A binder to this ArsR/SmtB family metalloregulatory transcription factor from the Bacillus cereus group faces a chemically mixed site, where helices and loops place charged, polar and aliphatic groups side by side. It must cover the nonpolar surface while replacing the hydrogen bonds that buried polar groups lose to water.

Target sequence: MTTTKTISIETYEEKAEMLKLMGHPVRLKMLQGLINGPKNVSTIQSELDLPQSTISQHLGKLKSAKIVSSDRKGLEIFYQVRSADVKSLVDVLL

Starting antibody Fv: VH: EVQLVQSGAEVKKPGESLKISCKGSGYSFTKHKVSWVRQMPGKGLEWMGFIRPSNSNINYAPSFQGQVTISADKSISTAYLQWSSLKASDTAMYYCARGGLNSLRGGLDSWGQGTLVTVSS VL: DIQMTQSPSSLSASVGDRVTITCRASQSIDSFLAWYQQKPGKAPKLLIYAADNLQSGVPSRFSGSGSGTDFTLTISSLQPEDFATYYCQQLFQYPWTFGQGTKVEIK

Co-folded model of the target and the binder:
Amino acid sequence: MTTTKTISIETYEEKAEMLKLMGHPVRLKMLQGLINGPKNVSTIQSELDLPQSTISQHLGKLKSAKIVSSDRKGLEIFYQVRSADVKSLVDVLL
Amino acid sequence: EVQLVQSGAEVKKPGESLKISCKGSGYSFTKHKVSWVRQMPGKGLEWMGFIRPSNSNINYAPSFQGQVTISADKSISTAYLQWSSLKASDTAMYYCARGGLNSLRGGLDSWGQGTLVTVSS
Amino acid sequence: DIQMTQSPSSLSASVGDRVTITCRASQSIDSFLAWYQQKPGKAPKLLIYAADNLQSGVPSRFSGSGSGTDFTLTISSLQPEDFATYYCQQLFQYPWTFGQGTKVEIK
Repeated sequence: MTTTKTISIETYEEKAEMLKLMGHPVRLKMLQGLINGPKNVSTIQSELDLPQSTISQHLGKLKSAKIVSSDRKGLEIFYQVRSADVKSLVDVLL
Repeated sequence: EVQLVQSGAEVKKPGESLKISCKGSGYSFTKHKVSWVRQMPGKGLEWMGFIRPSNSNINYAPSFQGQVTISADKSISTAYLQWSSLKASDTAMYYCARGGLNSLRGGLDSWGQGTLVTVSS
Repeated sequence: DIQMTQSPSSLSASVGDRVTITCRASQSIDSFLAWYQQKPGKAPKLLIYAADNLQSGVPSRFSGSGSGTDFTLTISSLQPEDFATYYCQQLFQYPWTFGQGTKVEIK
């Protein structure tokens, strides 16, 4: 954007919260894995080699901030990154 | 000028190994992902995967995982695609392509000339 | 995987015609879509990035539109050098899949 316009304070607050929640090594690694496509908890746990309770806590934080969403496929719940901003940041950084 | 120069055409037999190269110039090689794209004779384009040379992060398309190896040598600004045991079905044109700094938005903005790999008995 | 379906698979048109090629994604890809032109025996060339942005050096007769699942590449006045196969590619989710291609032939 070459044109300057006033961005609402709510927008700054929203983007700052997104960055704050991404700003954790486990969550960054988790997001990098989820960029590849939807994954269930057991796959995420296997890839990160962390306890399930730790994985669930981090997923909960990301989901409550709407950085990830979940979807039920049969008996399993899959998580995915739906935010275009998050995908772009992970692409630039990692 | 941004350039990607690929190694020359290869004629191989099934079971032989092969490593083809893609040398980048005119840009900061380590800042950009390098993708490999297959085009089988008379067919469309297939994204095989990428490498980010700065950190060696590699992502393979599922159908190519375990079938090829993507690597890079950042000291000579070169990416590689490698087979340990070629099959006749590997006969294709192989392109390397650079992603923009934000590759999701900028796409594959520079392409090599292609390397034709022919695998026949 | 996100499937990208192009229509038509091929078309014939005259110089000066308006040509429209569509690309449909199996799920929303926001605006993370690129269009490429490939001439016989040559590497693909990026035409459009982020659905509707013209790549530097590409003639203004090319344009892109769409978001979500439905995307269109338009050539406003077809020229003889536009004989090629055109591909869309989504870059929203790995693997970064291409459409099957649309071959444009001049009558």

All structures and outcomes here come from computational prediction, with nothing measured in a laboratory. Numbering is sequential along each chain. Binder residues are marked heavy or light, and unmarked residues belong to the target. Each mutant is made from, and compared with, the best design so far, called the baseline.

Mutant 1 carries heavy N59G+L104Y. The starting design has no reliable placement on the target, so neither original residue has assignable contacts. The sequence containing these edits is predicted to bind more loosely. Its placement is also uncertain, and contacts cannot explain the decline.

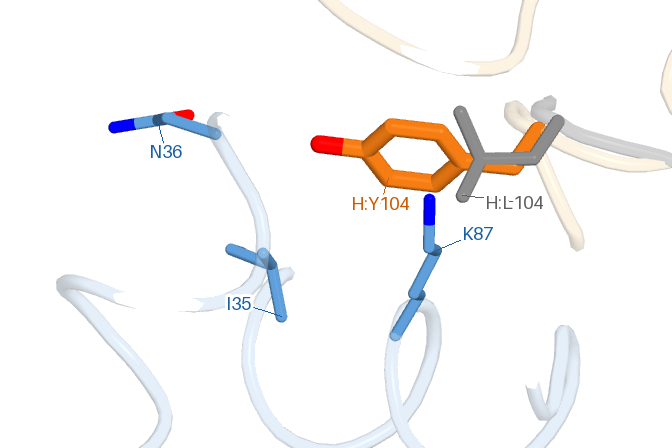
Heavy L104Y near I35, N36 and K87, with the old binder laid onto the new pose, the old side chain gray, the new one orange and target residues blue. Throughout, dashed lines are the polar contacts of just the one model drawn; the text goes by what most predictions agree on, which may be fewer bonds.

Mutant 2 combines heavy R52Y + light F32Y, again at positions without defined partners. Applied to the baseline, the pair is predicted to disfavor binding. No dependable pose emerges, and the effects of the two tyrosines cannot be separated.

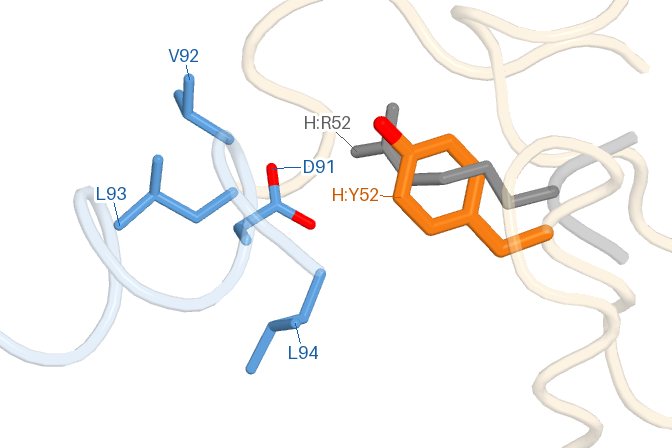
Heavy R52Y with target D91, V92, L93 and L94.

Mutant 3 carries light Q93N, shortening a CDR-L3 amide whose contacts are undefined. In predicted binding, the edit makes the binder superior to the baseline, and it is carried forward. A credible pose now appears, with light N93 resting against N36 and hydrogen bonding to K87. Removing one methylene probably positions the amide to serve both partners.

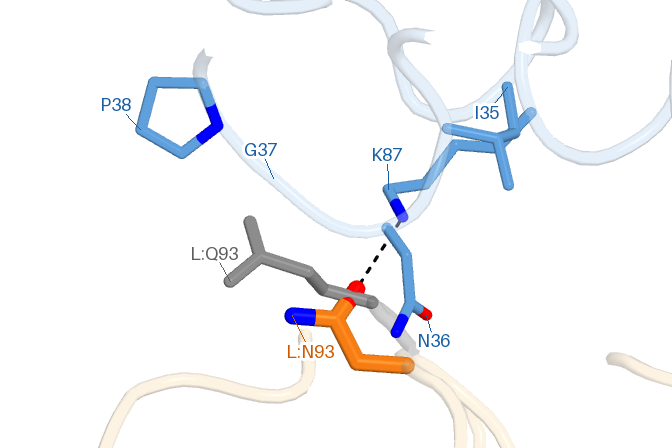
Light Q93N among target I35, N36, G37, P38 and K87.

Mutant 4 combines heavy S103P + light Y94T. The backbone of heavy S103, in CDR-H3, hydrogen bonds to D91, while light Y94 lies against N36 and bonds to it through its own backbone. This binder is predicted to underperform the baseline by a wide margin. The pose becomes unreliable. Proline lacks a backbone NH and may break the bond to D91, although losing the tyrosine ring could also contribute.

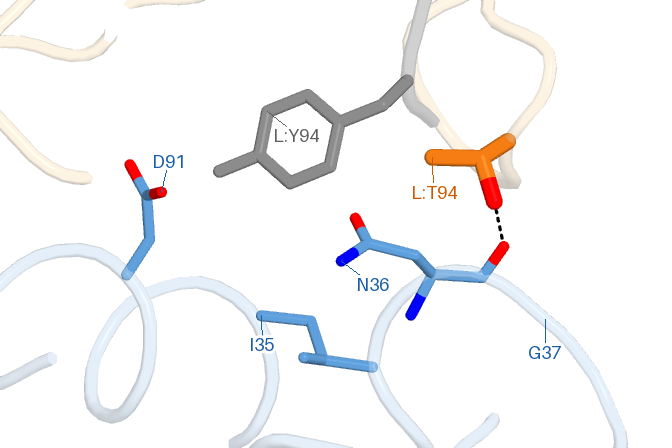
Light Y94T with target I35, N36, G37 and D91.

Mutant 5 carries heavy R105Q, replacing a CDR-H3 arginine that only grazes S88. The sequence containing it is predicted to bind far more loosely. No clear pose remains, which so marginal a contact does not explain. The arginine may support the loop's shape or supply favorable charge near D91.

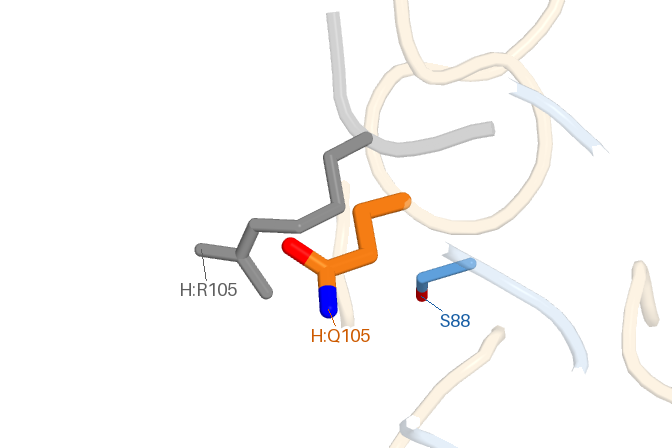
Heavy R105Q beside target S88.

Mutant 6 carries heavy R52K+N55I in CDR-H2, facing the target's C terminus. Heavy R52 hydrogen bonds to the backbones of D91, V92 and L94 and leans on L94, whose backbone also bonds to heavy N55. Applied to the baseline, the pair is predicted to favor binding, and both edits are kept. Heavy K52 bonds to the V92 backbone, and heavy I55 contacts L94. Elsewhere, heavy K33 gains a bond to the D91 backbone, and light N93 to that of N36. Aliphatic contact with the terminal leucine and better seating of other residues may outweigh the lost bonds, but neither edit is isolated.

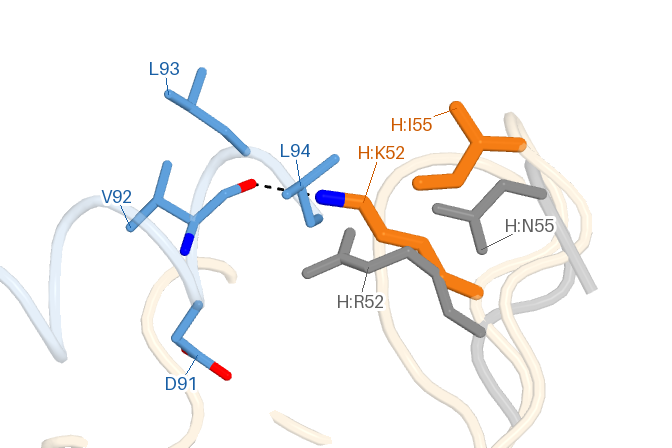
Heavy R52K+N55I with target D91, V92, L93 and L94.

Mutant 7 combines heavy K52Y+L104F + light N93V. In the baseline, heavy K52 bonds to the V92 backbone, heavy L104 lies across K87 and D91, and light N93 bonds to K87 and the N36 backbone. In predicted binding, these edits make the binder far inferior. Its placement is no longer trustworthy. Valine cannot reproduce the amide's hydrogen bonds, and the rigid rings may fit poorly, so any of the edits could be responsible.

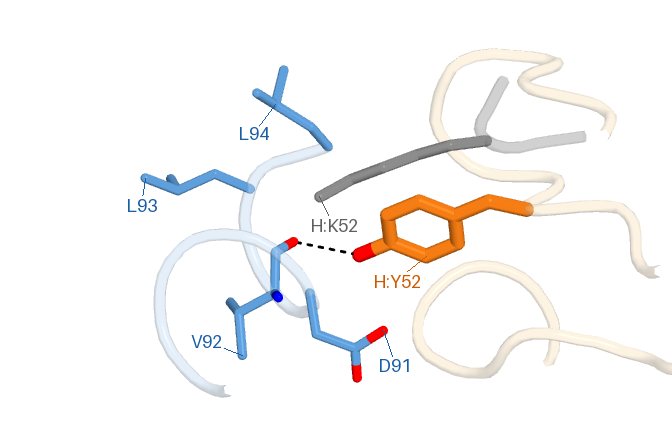
Heavy K52Y with target D91, V92, L93 and L94.

Mutant 8 carries heavy K33Y in CDR-H1, where the lysine forms a salt bridge with D91 and hydrogen bonds to its backbone. The binder with this edit is predicted to fall far short of the baseline. It has no settled pose, probably because a neutral phenol cannot satisfy both a carboxylate and a carbonyl as the ammonium group does.

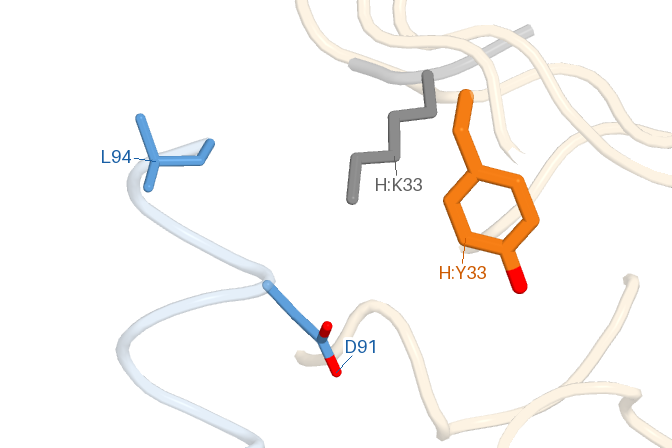
Heavy K33Y beside target D91 and L94.

Mutant 9 carries heavy K31R+L104M. Heavy K31 has no persistent target contact, whereas heavy L104 touches K87 and D91. The sequence containing both edits is predicted to bind more tightly and becomes the baseline. Heavy R31 still lacks a steady partner, while heavy M104 keeps the packing and bonds to D91 through its own backbone. Heavy K52 also gains a bond to the L93 backbone, and light Y94 reaches I35. The flexible methionine is the likelier contributor, though it is not tested alone.

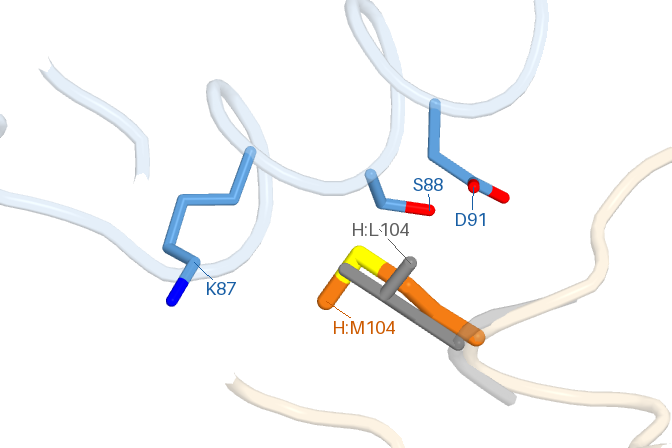
Heavy L104M with target K87, S88 and D91.

Mutant 10 combines heavy N102D + light Y94R. Heavy N102 hydrogen bonds to S88 and contacts V92, while light Y94 covers I35 and N36. Applied to the baseline, the pair is expected to disfavor binding. Heavy D102 retains both contacts but brings negative charge close to D91. Light R94 keeps the I35 contact and its backbone bond to N36 but no longer covers N36, and light N93 loses its bond to the N36 backbone. Both repulsion and poorer fit around N36 are plausible causes.

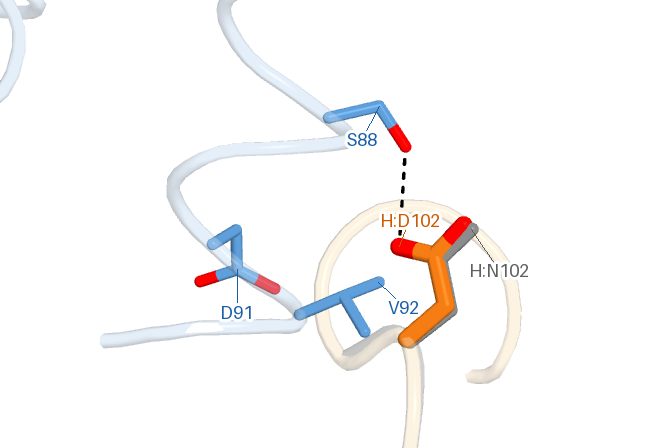
Heavy N102D with target S88, D91 and V92.

Mutant 11 combines heavy N57D+S103T + light D30L. Heavy N57 bonds to the L94 backbone, the heavy S103 backbone bonds to D91, and light D30 brushes A84. In computed binding, the edits leave the binder far inferior to the baseline. No reliable pose is found. Aspartate cannot donate the amide's hydrogen bond and may repel the terminal carboxylate of L94, though the other edits could share the blame.

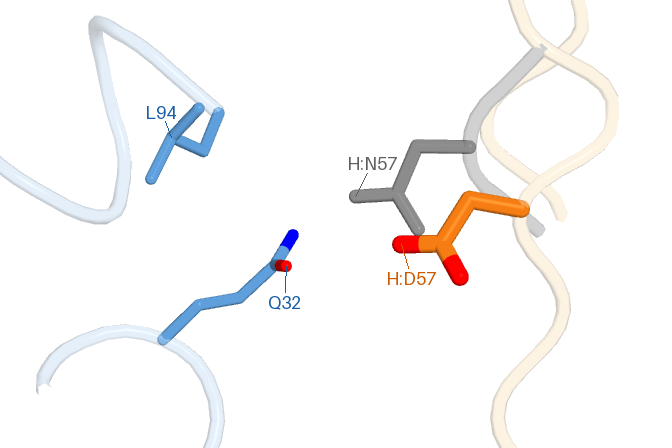
Heavy N57D beside target Q32 and L94.

Mutant 12 combines heavy R105P + light F32W. Heavy R105 now makes no consistent target contact, and light F32, in CDR-L1, rests on A84. This binder is predicted to underperform the baseline severely. Its position on the target is unresolved. The result echoes heavy R105Q and fits an indirect role for the arginine, although the larger indole may also crowd A84.

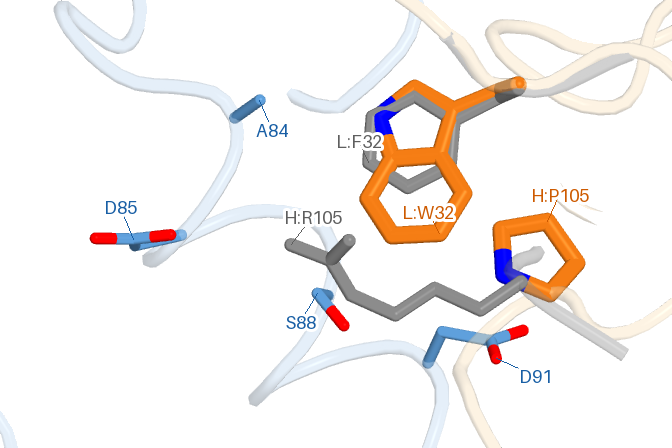
Light F32W + heavy R105P near target A84, D85, S88 and D91, with the mutant laid onto the earlier design's pose.

Mutant 13 carries heavy N59L, at a CDR-H2 position without a steady partner. The sequence containing it is predicted to bind more loosely. The leucine merely skims N36. Although heavy S103 gains a bond to D91, light N93 loses its packing and hydrogen bond with N36, and light Y94 leaves I35. The leucine appears to disturb CDR-L3 while offering little in return.

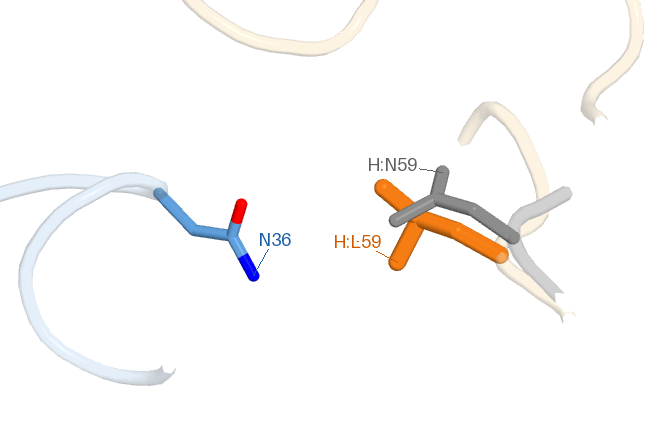
Heavy N59L beside target N36.

Mutant 14 carries heavy V34I, enlarging a CDR-H1 residue with no lasting target contact. The edit is predicted to be roughly binding-neutral and is not retained. Isoleucine likewise finds no partner, presumably because this side chain faces into the antibody.

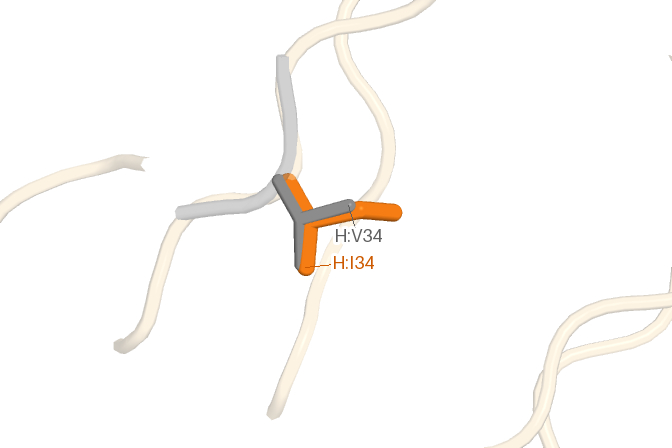
Heavy V34I, with no target residue near enough to draw.

Mutant 15 combines heavy N59L + light F92W+Y94N. Heavy N59 lacks a steady contact, light F92 meets K87 by packing and through its backbone, and light Y94 covers I35 and N36. In predicted binding, these edits make the binder superior to the baseline, and all three are adopted. Light W92 spreads over R82, A84 and K87 while keeping its backbone bond. Light N94 and heavy L59 both pack against N36, the former also bonding backbone to backbone. Heavy M104 reaches I35 and light F32 reaches K87, although light N93 loses its bond to the N36 backbone. Since heavy N59L alone is unfavorable, either the smaller light N94 makes room for it or the light chain edits may simply outweigh its cost.

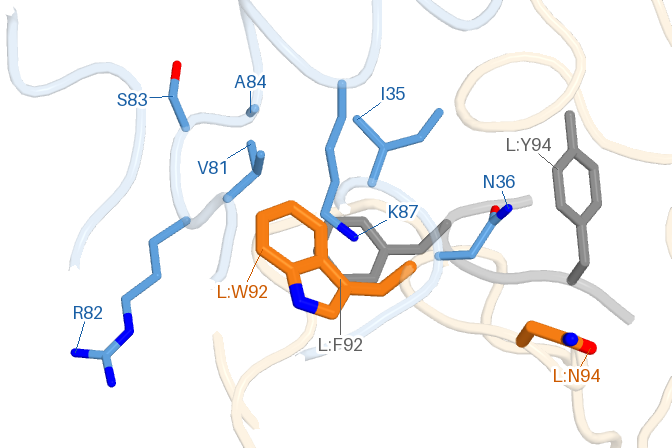
Light F92W+Y94N with target I35, N36, V81, R82, S83, A84 and K87.

Mutant 16 carries light D30G+F32R+N94P. Light D30 grazes A84, light F32 covers A84 and K87, and light N94 pairs its backbone with that of N36. This binder is predicted to trail the baseline by a large margin. Light G30 has no steady contact, and light R32 trades packing for hydrogen bonds to S88 and the A84 backbone. Light P94 still touches N36 but loses the backbone bond, while heavy M104 leaves I35 and light N93 leaves N36. The new polar contacts apparently cannot repay these losses.

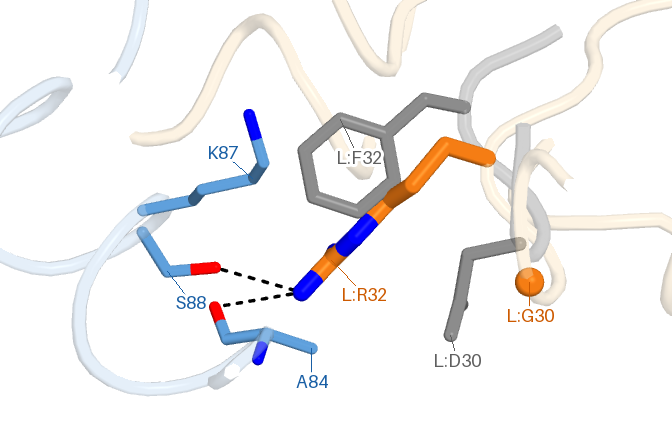
Light D30G+F32R with target A84, K87 and S88.

Mutant 17 combines heavy L59N + light N93Q, restoring two starting residues. Heavy L59 contacts N36, while light N93 lies against N36 and G37 and bonds to K87. Applied to the baseline, the pair is predicted to disfavor binding. Heavy N59 hydrogen bonds to N36, but light Q93 retains only G37, and heavy M104 loses I35. This agrees with the earlier preference for the shorter amide of light N93, though the two edits are confounded here.

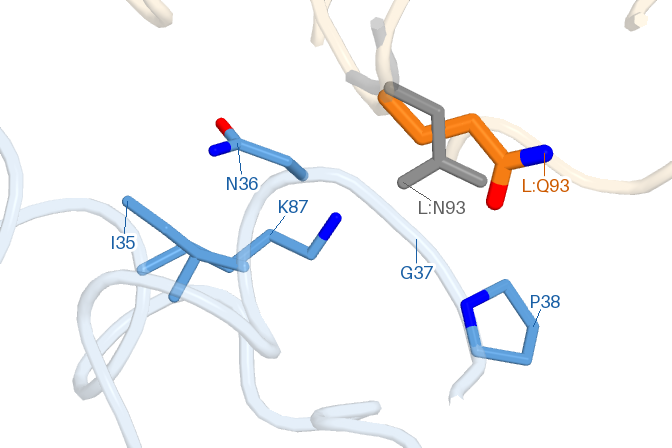
Light N93Q among target I35, N36, G37, P38 and K87.

The best design overall is mutant 15, which accumulates heavy K31R+R52K+N55I+N59L+L104M and light F92W+Q93N+Y94N. Its interface is modelled with confidence, and its predicted binding is far better than that of the start.

Final sequence: VH: EVQLVQSGAEVKKPGESLKISCKGSGYSFTRHKVSWVRQMPGKGLEWMGFIKPSISNILYAPSFQGQVTISADKSISTAYLQWSSLKASDTAMYYCARGGLNSMRGGLDSWGQGTLVTVSS VL: DIQMTQSPSSLSASVGDRVTITCRASQSIDSFLAWYQQKPGKAPKLLIYAADNLQSGVPSRFSGSGSGTDFTLTISSLQPEDFATYYCQQLWNNPWTFGQGTKVEIK

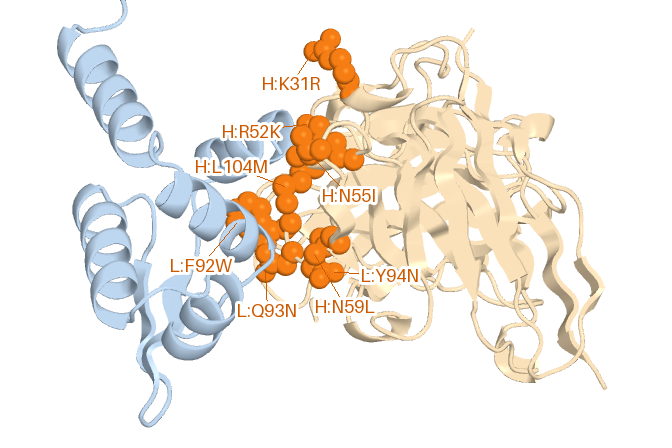
The whole final complex, with the target pale blue, the binder pale orange and side chains that differ from the start as orange spheres.

At the target's C terminus, the predictions favor positive charge and hydrogen bond donors bordered by aliphatic contact. Heavy K33 pairs with D91, heavy K52 bonds to the V92 and L93 backbones, heavy N57 links Q32 and the L94 backbone, and heavy I55 covers L94. Along the adjoining helix, they favor neutral heavy N102 over S88 and V92, backbone bonds from heavy S103 and heavy M104 to D91, and a flexible nonpolar side chain on the latter. Around R82, A84 and K87, the preferred design uses the rings of light F32 and light W92. N36 is met by the short amides of light N93 and light N94, with heavy L59 favored only in company with the CDR-L3 edits.

The predictions argue most directly for keeping heavy K33, light N93 and heavy R105, the last despite its scant contact. With less certainty, because the edits come in groups, they argue against acidic residues facing D91 or L94, tyrosine in place of heavy K52, and proline wherever the binder's backbone hydrogen bonds to the target.